A protein surface that mixes leucine and valine with charged and polar side chains sets a binder two tasks: to shield the oily groups from water, and to leave the polar ones with water or a suitable partner. The target here, a possible LuxR-family transcriptional regulator from Synechococcales, has such a surface.

The target sequence, which may be one domain of the protein, is: MVSDIPLTPAEQRVSALLLQGLSNRAIAERLVISHRTVECHISRALAKTGCVNRLELALRMLTMPSTPA

The starting design is a helical minibinder of 90 residues: SPEERVRQMIELIKRQFRIEYRESGGDIRAAARTVLRAVRHPGRRARETGEDALMLYALESSRLFQRAVSLLERLERRGDPGVAEEFLAL

All structures here are computed models, and all binding outcomes are predictions drawn from them, not measurements. Each variant is compared with the parent sequence, meaning the best design up to that point.

Met55Val shortens a side chain in the binder's third helix. The starting design has no reliable placement on the target, so no contacts can be assigned to the methionine. The variant ranks lower and is dropped. Its placement is also uncertain, leaving no contacts to explain the difference.

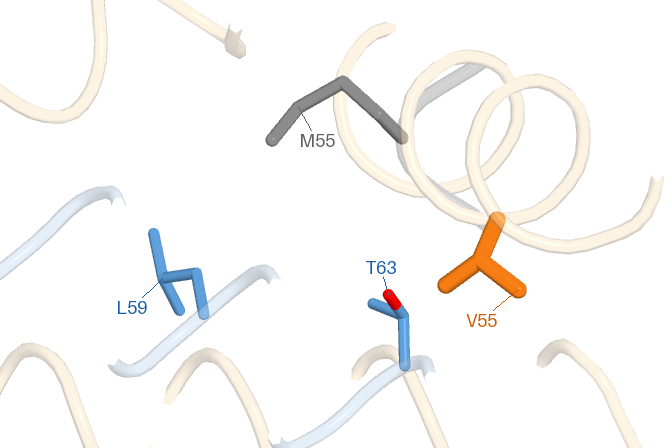
Met55Val is shown with target Leu59 and Thr63, with the old side chain in gray, the new one in orange and target residues in blue. Dashes in these pictures mark polar contacts in a single prediction; the description keeps to bonds found in a majority of the models.

Gln8Ala trims a polar residue in the first helix, whose partners are likewise unknown. Predicted affinity is far higher, and this variant becomes the parent sequence. The binder now has a defined position, although Ala8 only grazes target Leu62. The gain may come from removing an obstructing side chain or from alanine's preference for helices.

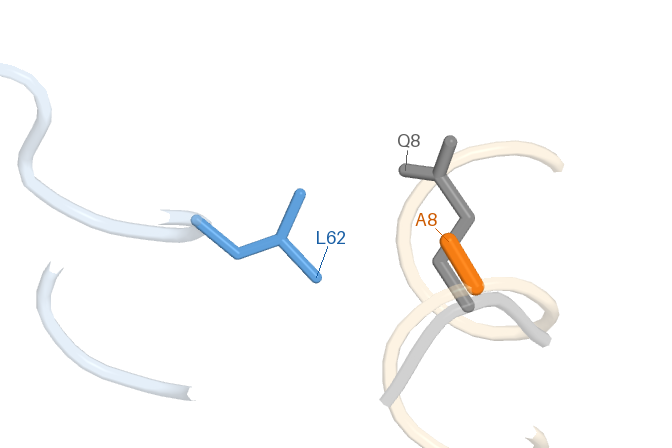
Gln8Ala is shown beside target Leu62.

In the second helix, Ala38Arg puts a long, charged side chain where a methyl group rests against target Leu55 and Glu56. The variant is predicted to bind far more weakly. The model can no longer place the binder with confidence, probably because arginine needs more room than this spot offers.

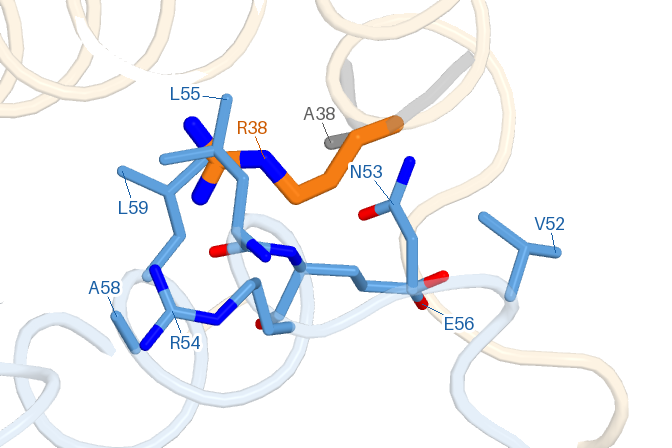
Ala38Arg is laid onto the parent's pose, near target Asn53, Leu55 and Glu56.

His41Arg, a turn further along, replaces a ring that lies against target Val52 and Glu56 and hydrogen bonds to the latter. The predicted effect is negative. Arg41 finds no lasting partner, while binder Arg40 pairs with target Glu56 but also approaches the like-charged target Arg60. Binder Met9, Arg37 and Pro42 lose contacts, suggesting that the histidine helps hold this parent in position.

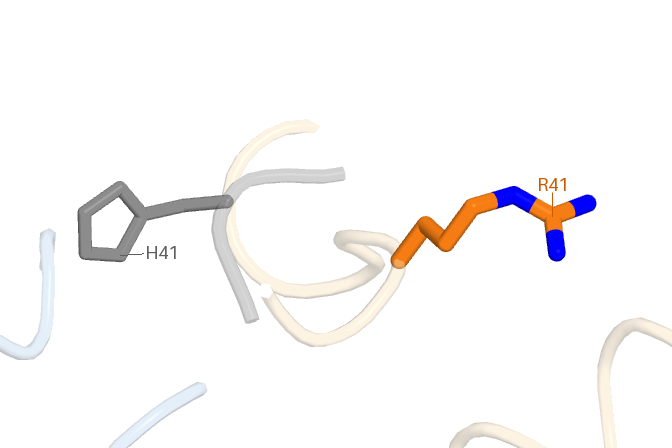
His41Arg is shown with the old binder laid onto the new pose and no target residue near enough to draw.

Leu12Glu introduces an acid where the first helix meets target Leu19, Ala58 and Leu59. It ranks far lower, and no dependable complex emerges. The likely cost is that of taking a carboxylate out of water and surrounding it with hydrocarbon.

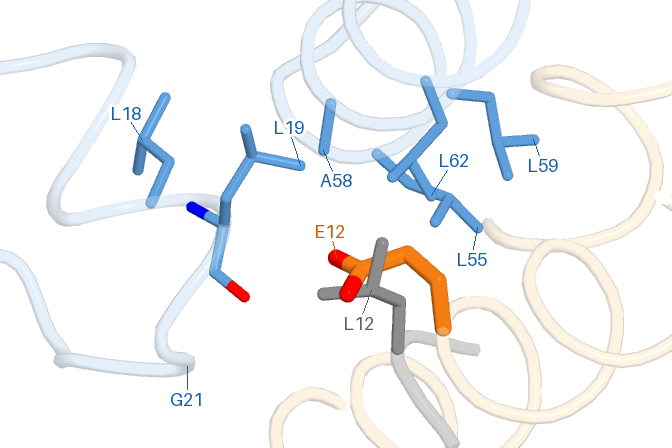
Leu12Glu is shown among target residues including Leu19, Ala58 and Leu59.

Ala38Ile adds hydrophobic bulk at the contact with target Leu55 and Glu56. This is predicted to diminish binding greatly, and the binder's position becomes uncertain. Isoleucine suits a leucine neighbor chemically, so its size and branching are the likelier problem.

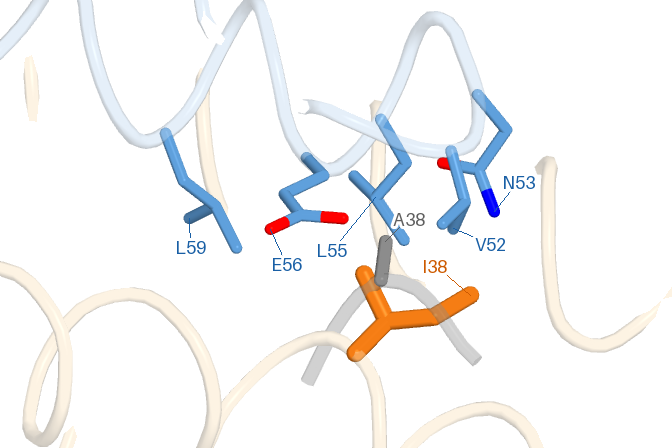
Ala38Ile is shown with target Asn53, Leu55 and Glu56.

Next door, binder Arg37 leans on target Val52, and Arg37Phe exchanges it for an aromatic ring. Predicted affinity is much lower, with no well-defined complex. Arginine can lay its flexible stem on valine while keeping its charged tip in water, an arrangement that a rigid ring may be unable to match.

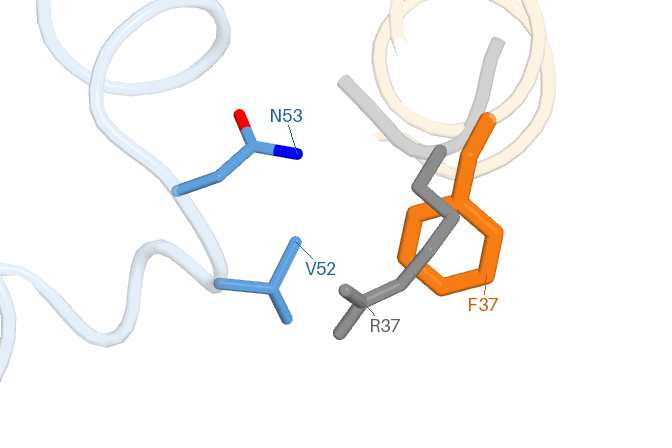
Arg37Phe is shown near target Val52 and Asn53.

Arg5Ala removes a first-helix side chain that hydrogen bonds to the backbone of target Leu62. The variant ranks far lower and cannot be placed reliably. The lost bond, the lost charge or the shorter reach could each contribute, and this substitution does not separate them.

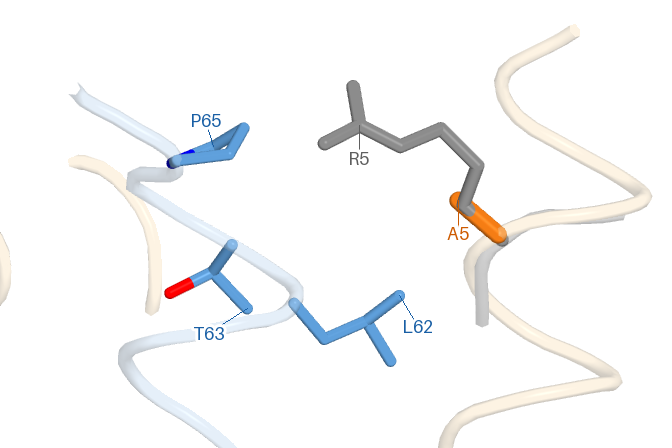
Arg5Ala is laid onto the parent's pose, beside target Leu62, Thr63 and Pro65.

Pro42Arg changes a second-helix proline that touches target Glu56. It is predicted to boost binding and joins Gln8Ala in the parent sequence. Arg42 lies against target Glu56 and Arg60, forming a salt bridge with the glutamate. That pairing, perhaps helped by a more regular helix, seems to outweigh the nearby positive charge and a lost contact between binder Ile13 and target Leu59. Binder Arg45 also no longer sits close to target Arg60.

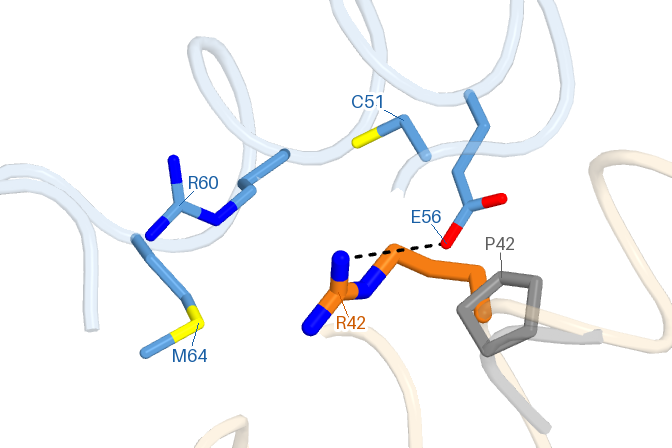
Pro42Arg is shown with target residues including Glu56 and Arg60.

Leu12Glu recurs on this parent, where the leucine touches target Leu55 as well as Leu19, Ala58 and Leu59. The predicted effect is strongly negative, and the binder again loses its defined position. A salt bridge elsewhere apparently cannot pay for burying a charge here.

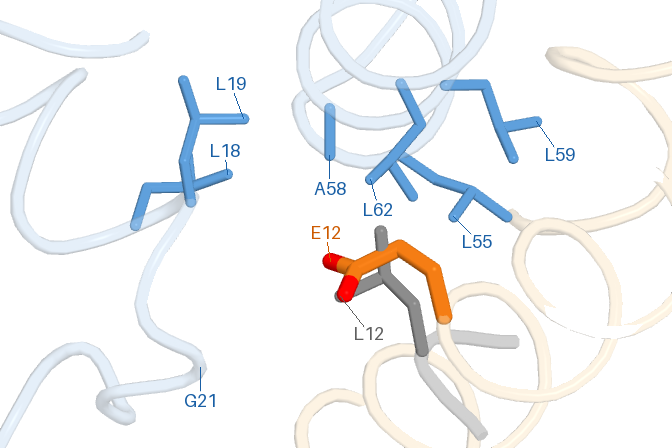
Leu12Glu is shown with target Leu19, Leu55, Ala58 and Leu59.

Asp52His alters a binder loop residue that hydrogen bonds to target Thr63 and rests on Met64. The variant is predicted to bind much more weakly. His52 only brushes target Thr63 and Pro65, while binder Arg5 loses its backbone bond and binder Arg42 its salt bridge. The short carboxylate may secure this edge in a way that supports more distant contacts.

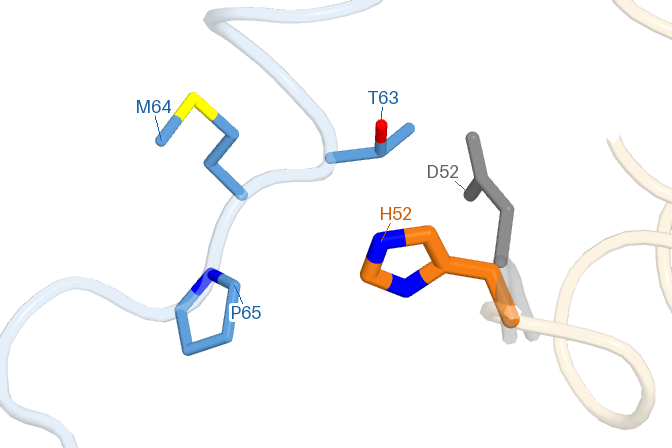
Asp52His is shown alongside target Thr63, Met64 and Pro65.

Gln16Tyr replaces a first-helix glutamine that contacts target Arg54 and Leu55 and hydrogen bonds to the arginine. The variant ranks far higher and becomes the parent sequence. Tyrosine keeps both neighbors, reaches target Leu18 and Gly21, and hydrogen bonds to the backbone of target Leu18 and Leu22. Binder Glu20 and Glu23 now form salt bridges with target Arg54, and binder Ile13 again meets target Leu59. A broad ring with a polar tip plausibly suits a patch that offers both nonpolar surface and exposed backbone.

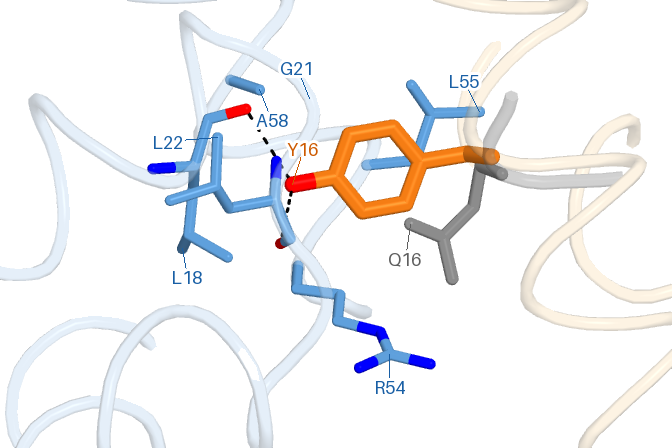
Gln16Tyr is shown among target Leu18, Gly21, Leu22, Arg54 and Leu55.

His41Arg is now made on the updated parent, whose histidine still touches target Val52 and bonds to Glu56. Predicted affinity is essentially unchanged, and the parent keeps histidine. This time Arg41 retains both neighbors, bonds to the backbone of target Gly50 and forms a salt bridge with target Glu56. Binder Arg42 loses its own bridge to that glutamate, so gains and losses may cancel. The same substitution can thus fare differently in different parents.

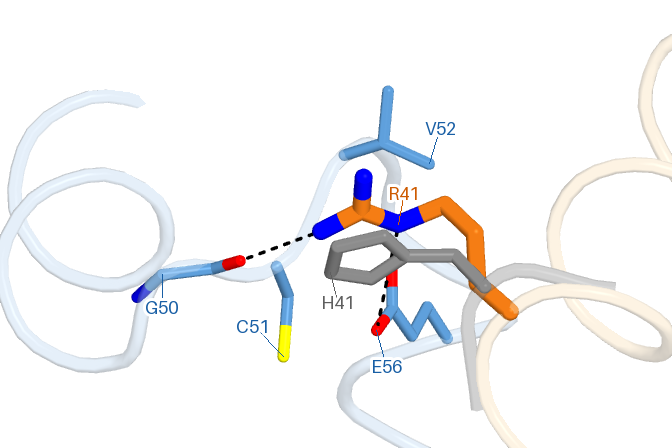
His41Arg is shown with target Gly50, Cys51, Val52 and Glu56.

Met9Gly deletes a first-helix side chain that covers target Leu62 and Thr63. The variant ranks lower. Glycine makes only glancing contact with target Leu59 and Leu62, and the salt bridge from binder Arg42 disappears. New hydrogen bonds elsewhere seem insufficient to offset reduced packing and a probably more flexible helix.

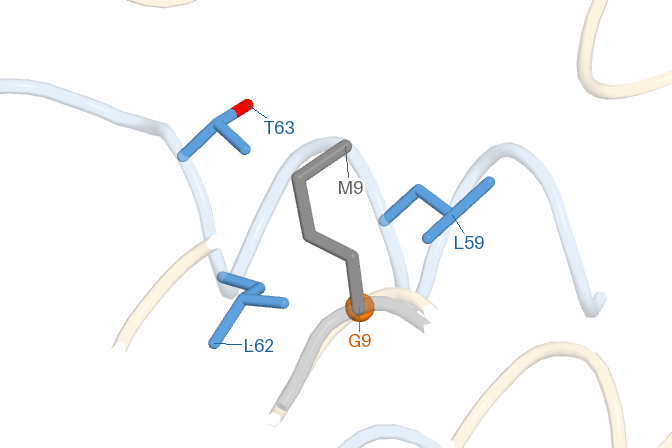
Met9Gly is shown near target Leu59, Leu62 and Thr63.

Arg5Lys swaps one positive side chain for another at a position that, in this parent, only skims target Leu62, Thr63 and Pro65. The two designs rank about equally, and arginine stays. Lys5 has no persistent target contact. Given the earlier alanine result, length or charge may matter more than a specific bond, although the parents differ.

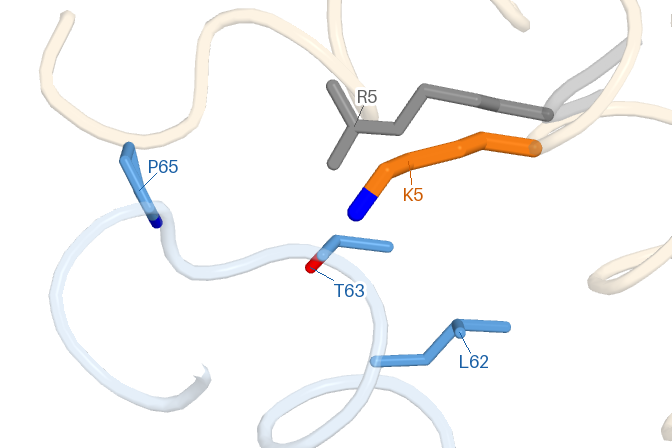
Arg5Lys is shown beside target Leu62, Thr63 and Pro65.

Ala38Ile is repeated on the current parent, with the alanine still against target Leu55 and Glu56. Predicted affinity is far lower. Isoleucine keeps those neighbors and adds target Asn53, but binder Ile13 parts from target Leu55 and Leu59, and binder Tyr16 loses its packing against target Leu18. Extra bulk on the second helix appears to disturb the seating of the first.

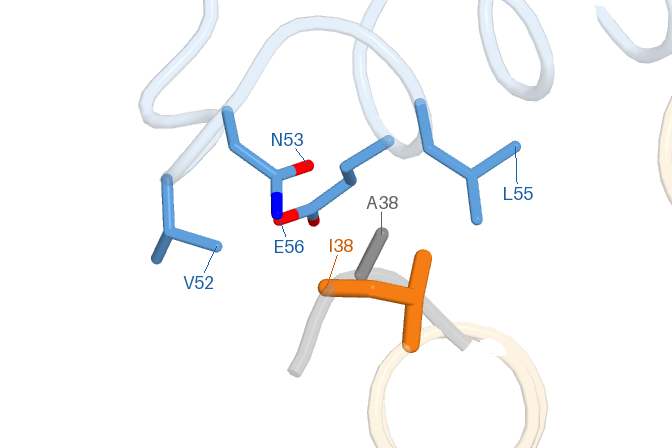
Ala38Ile is shown with target Val52, Asn53, Leu55 and Glu56.

Ala38Ser adds just a hydroxyl at the same contact with target Leu55 and Glu56. It is predicted to diminish binding. Serine holds both contacts and hydrogen bonds to target Asn53, yet binder Ile13 leaves target Leu55 and binder Tyr16 loses its bond to target Leu22. Even a small polar addition may cost more in fit and lost hydration than its bond returns.

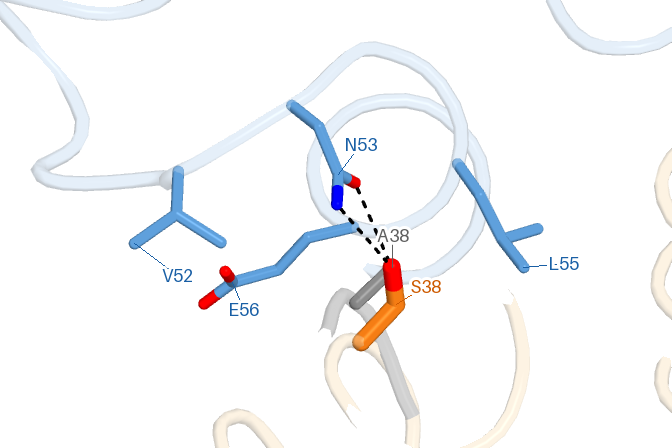
Ala38Ser is shown near target Val52, Asn53, Leu55 and Glu56.

Ala38Gln presents a long, neutral amide to target Leu55 and Glu56 in place of the methyl group. The predicted effect is large and negative. Glutamine touches target Asn53 and Leu55 and bonds to the backbone of Leu55 and Glu56. The Ile13 and Tyr16 losses seen with serine recur, and binder Ile19 separates from target Ser23, again suggesting crowding.

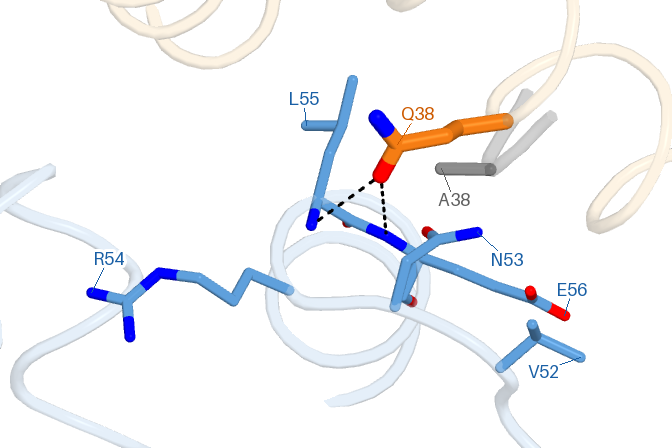
Ala38Gln is shown with the target stretch from Val52 to Glu56.

Ala38Asn puts a shorter amide where alanine meets target Leu55 and Glu56. This variant ranks lower, so alanine is retained. Asparagine bonds to target Asn53 and touches Leu55, but binder Ile13 and Tyr16 give up the same contacts. Serine and asparagine probably intrude less than the longer or bulkier replacements, which would explain their smaller penalties.

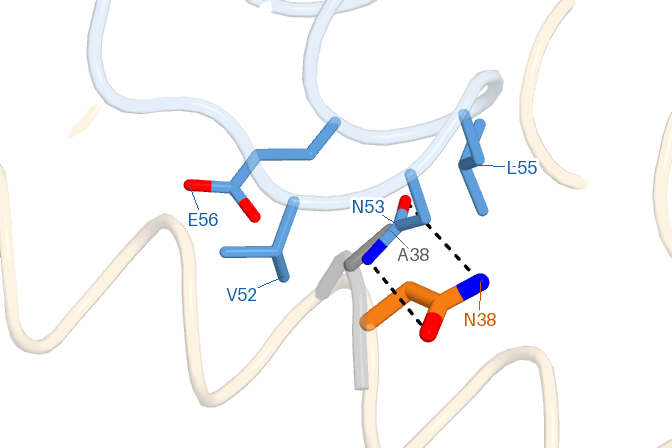
Ala38Asn is shown beside target Val52, Asn53, Leu55 and Glu56.

The best design overall is Gln8Ala+Gln16Tyr+Pro42Arg, which has a confidently modeled interface and is predicted to bind far more tightly than the start. Its sequence is: SPEERVRAMIELIKRYFRIEYRESGGDIRAAARTVLRAVRHRGRRARETGEDALMLYALESSRLFQRAVSLLERLERRGDPGVAEEFLAL

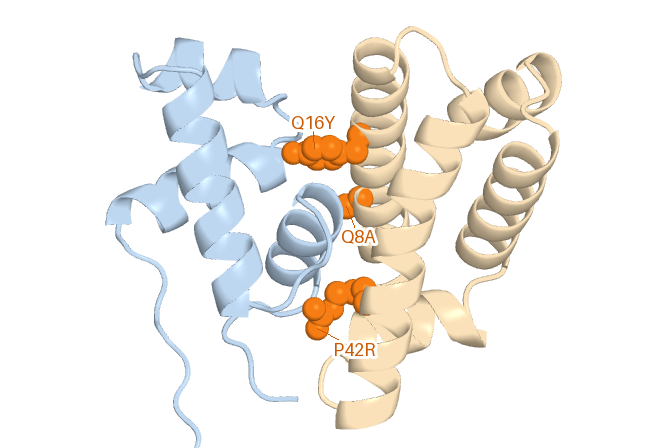
The final complex is shown with the target in pale blue, the binder in pale orange and the side chains from Gln8Ala+Gln16Tyr+Pro42Arg as orange spheres.

For this target, the predictions favor a hydrophobic center bordered by matched polar groups. On the binder's first helix, Met9, Leu12 and Ile13 supply nonpolar side chains for the surface formed by target Leu19, Leu55, Ala58, Leu59 and Leu62, with a small alanine preferred to glutamine at position 8. Binder Tyr16 combines ring packing with bonds to the target backbone, and the acidic Glu20 and Glu23 complement target Arg54.

On the second helix, the models favor alanine at position 38, arginine at 37 against target Val52, and arginine at 42 to pair with target Glu56. Histidine is the safer choice at binder position 41, since arginine matches it only in the later parent. At the edge, the binder does best with aspartate at 52 and a long, positive side chain at 5.

The changes to avoid in the binder are an acid at 12, glycine at 9, alanine at 5, phenylalanine at 37, histidine at 52 and added bulk at 38. At that last position, even side chains that gain a hydrogen bond lower predicted affinity, so a new contact should always be weighed against what it displaces across the rest of the interface.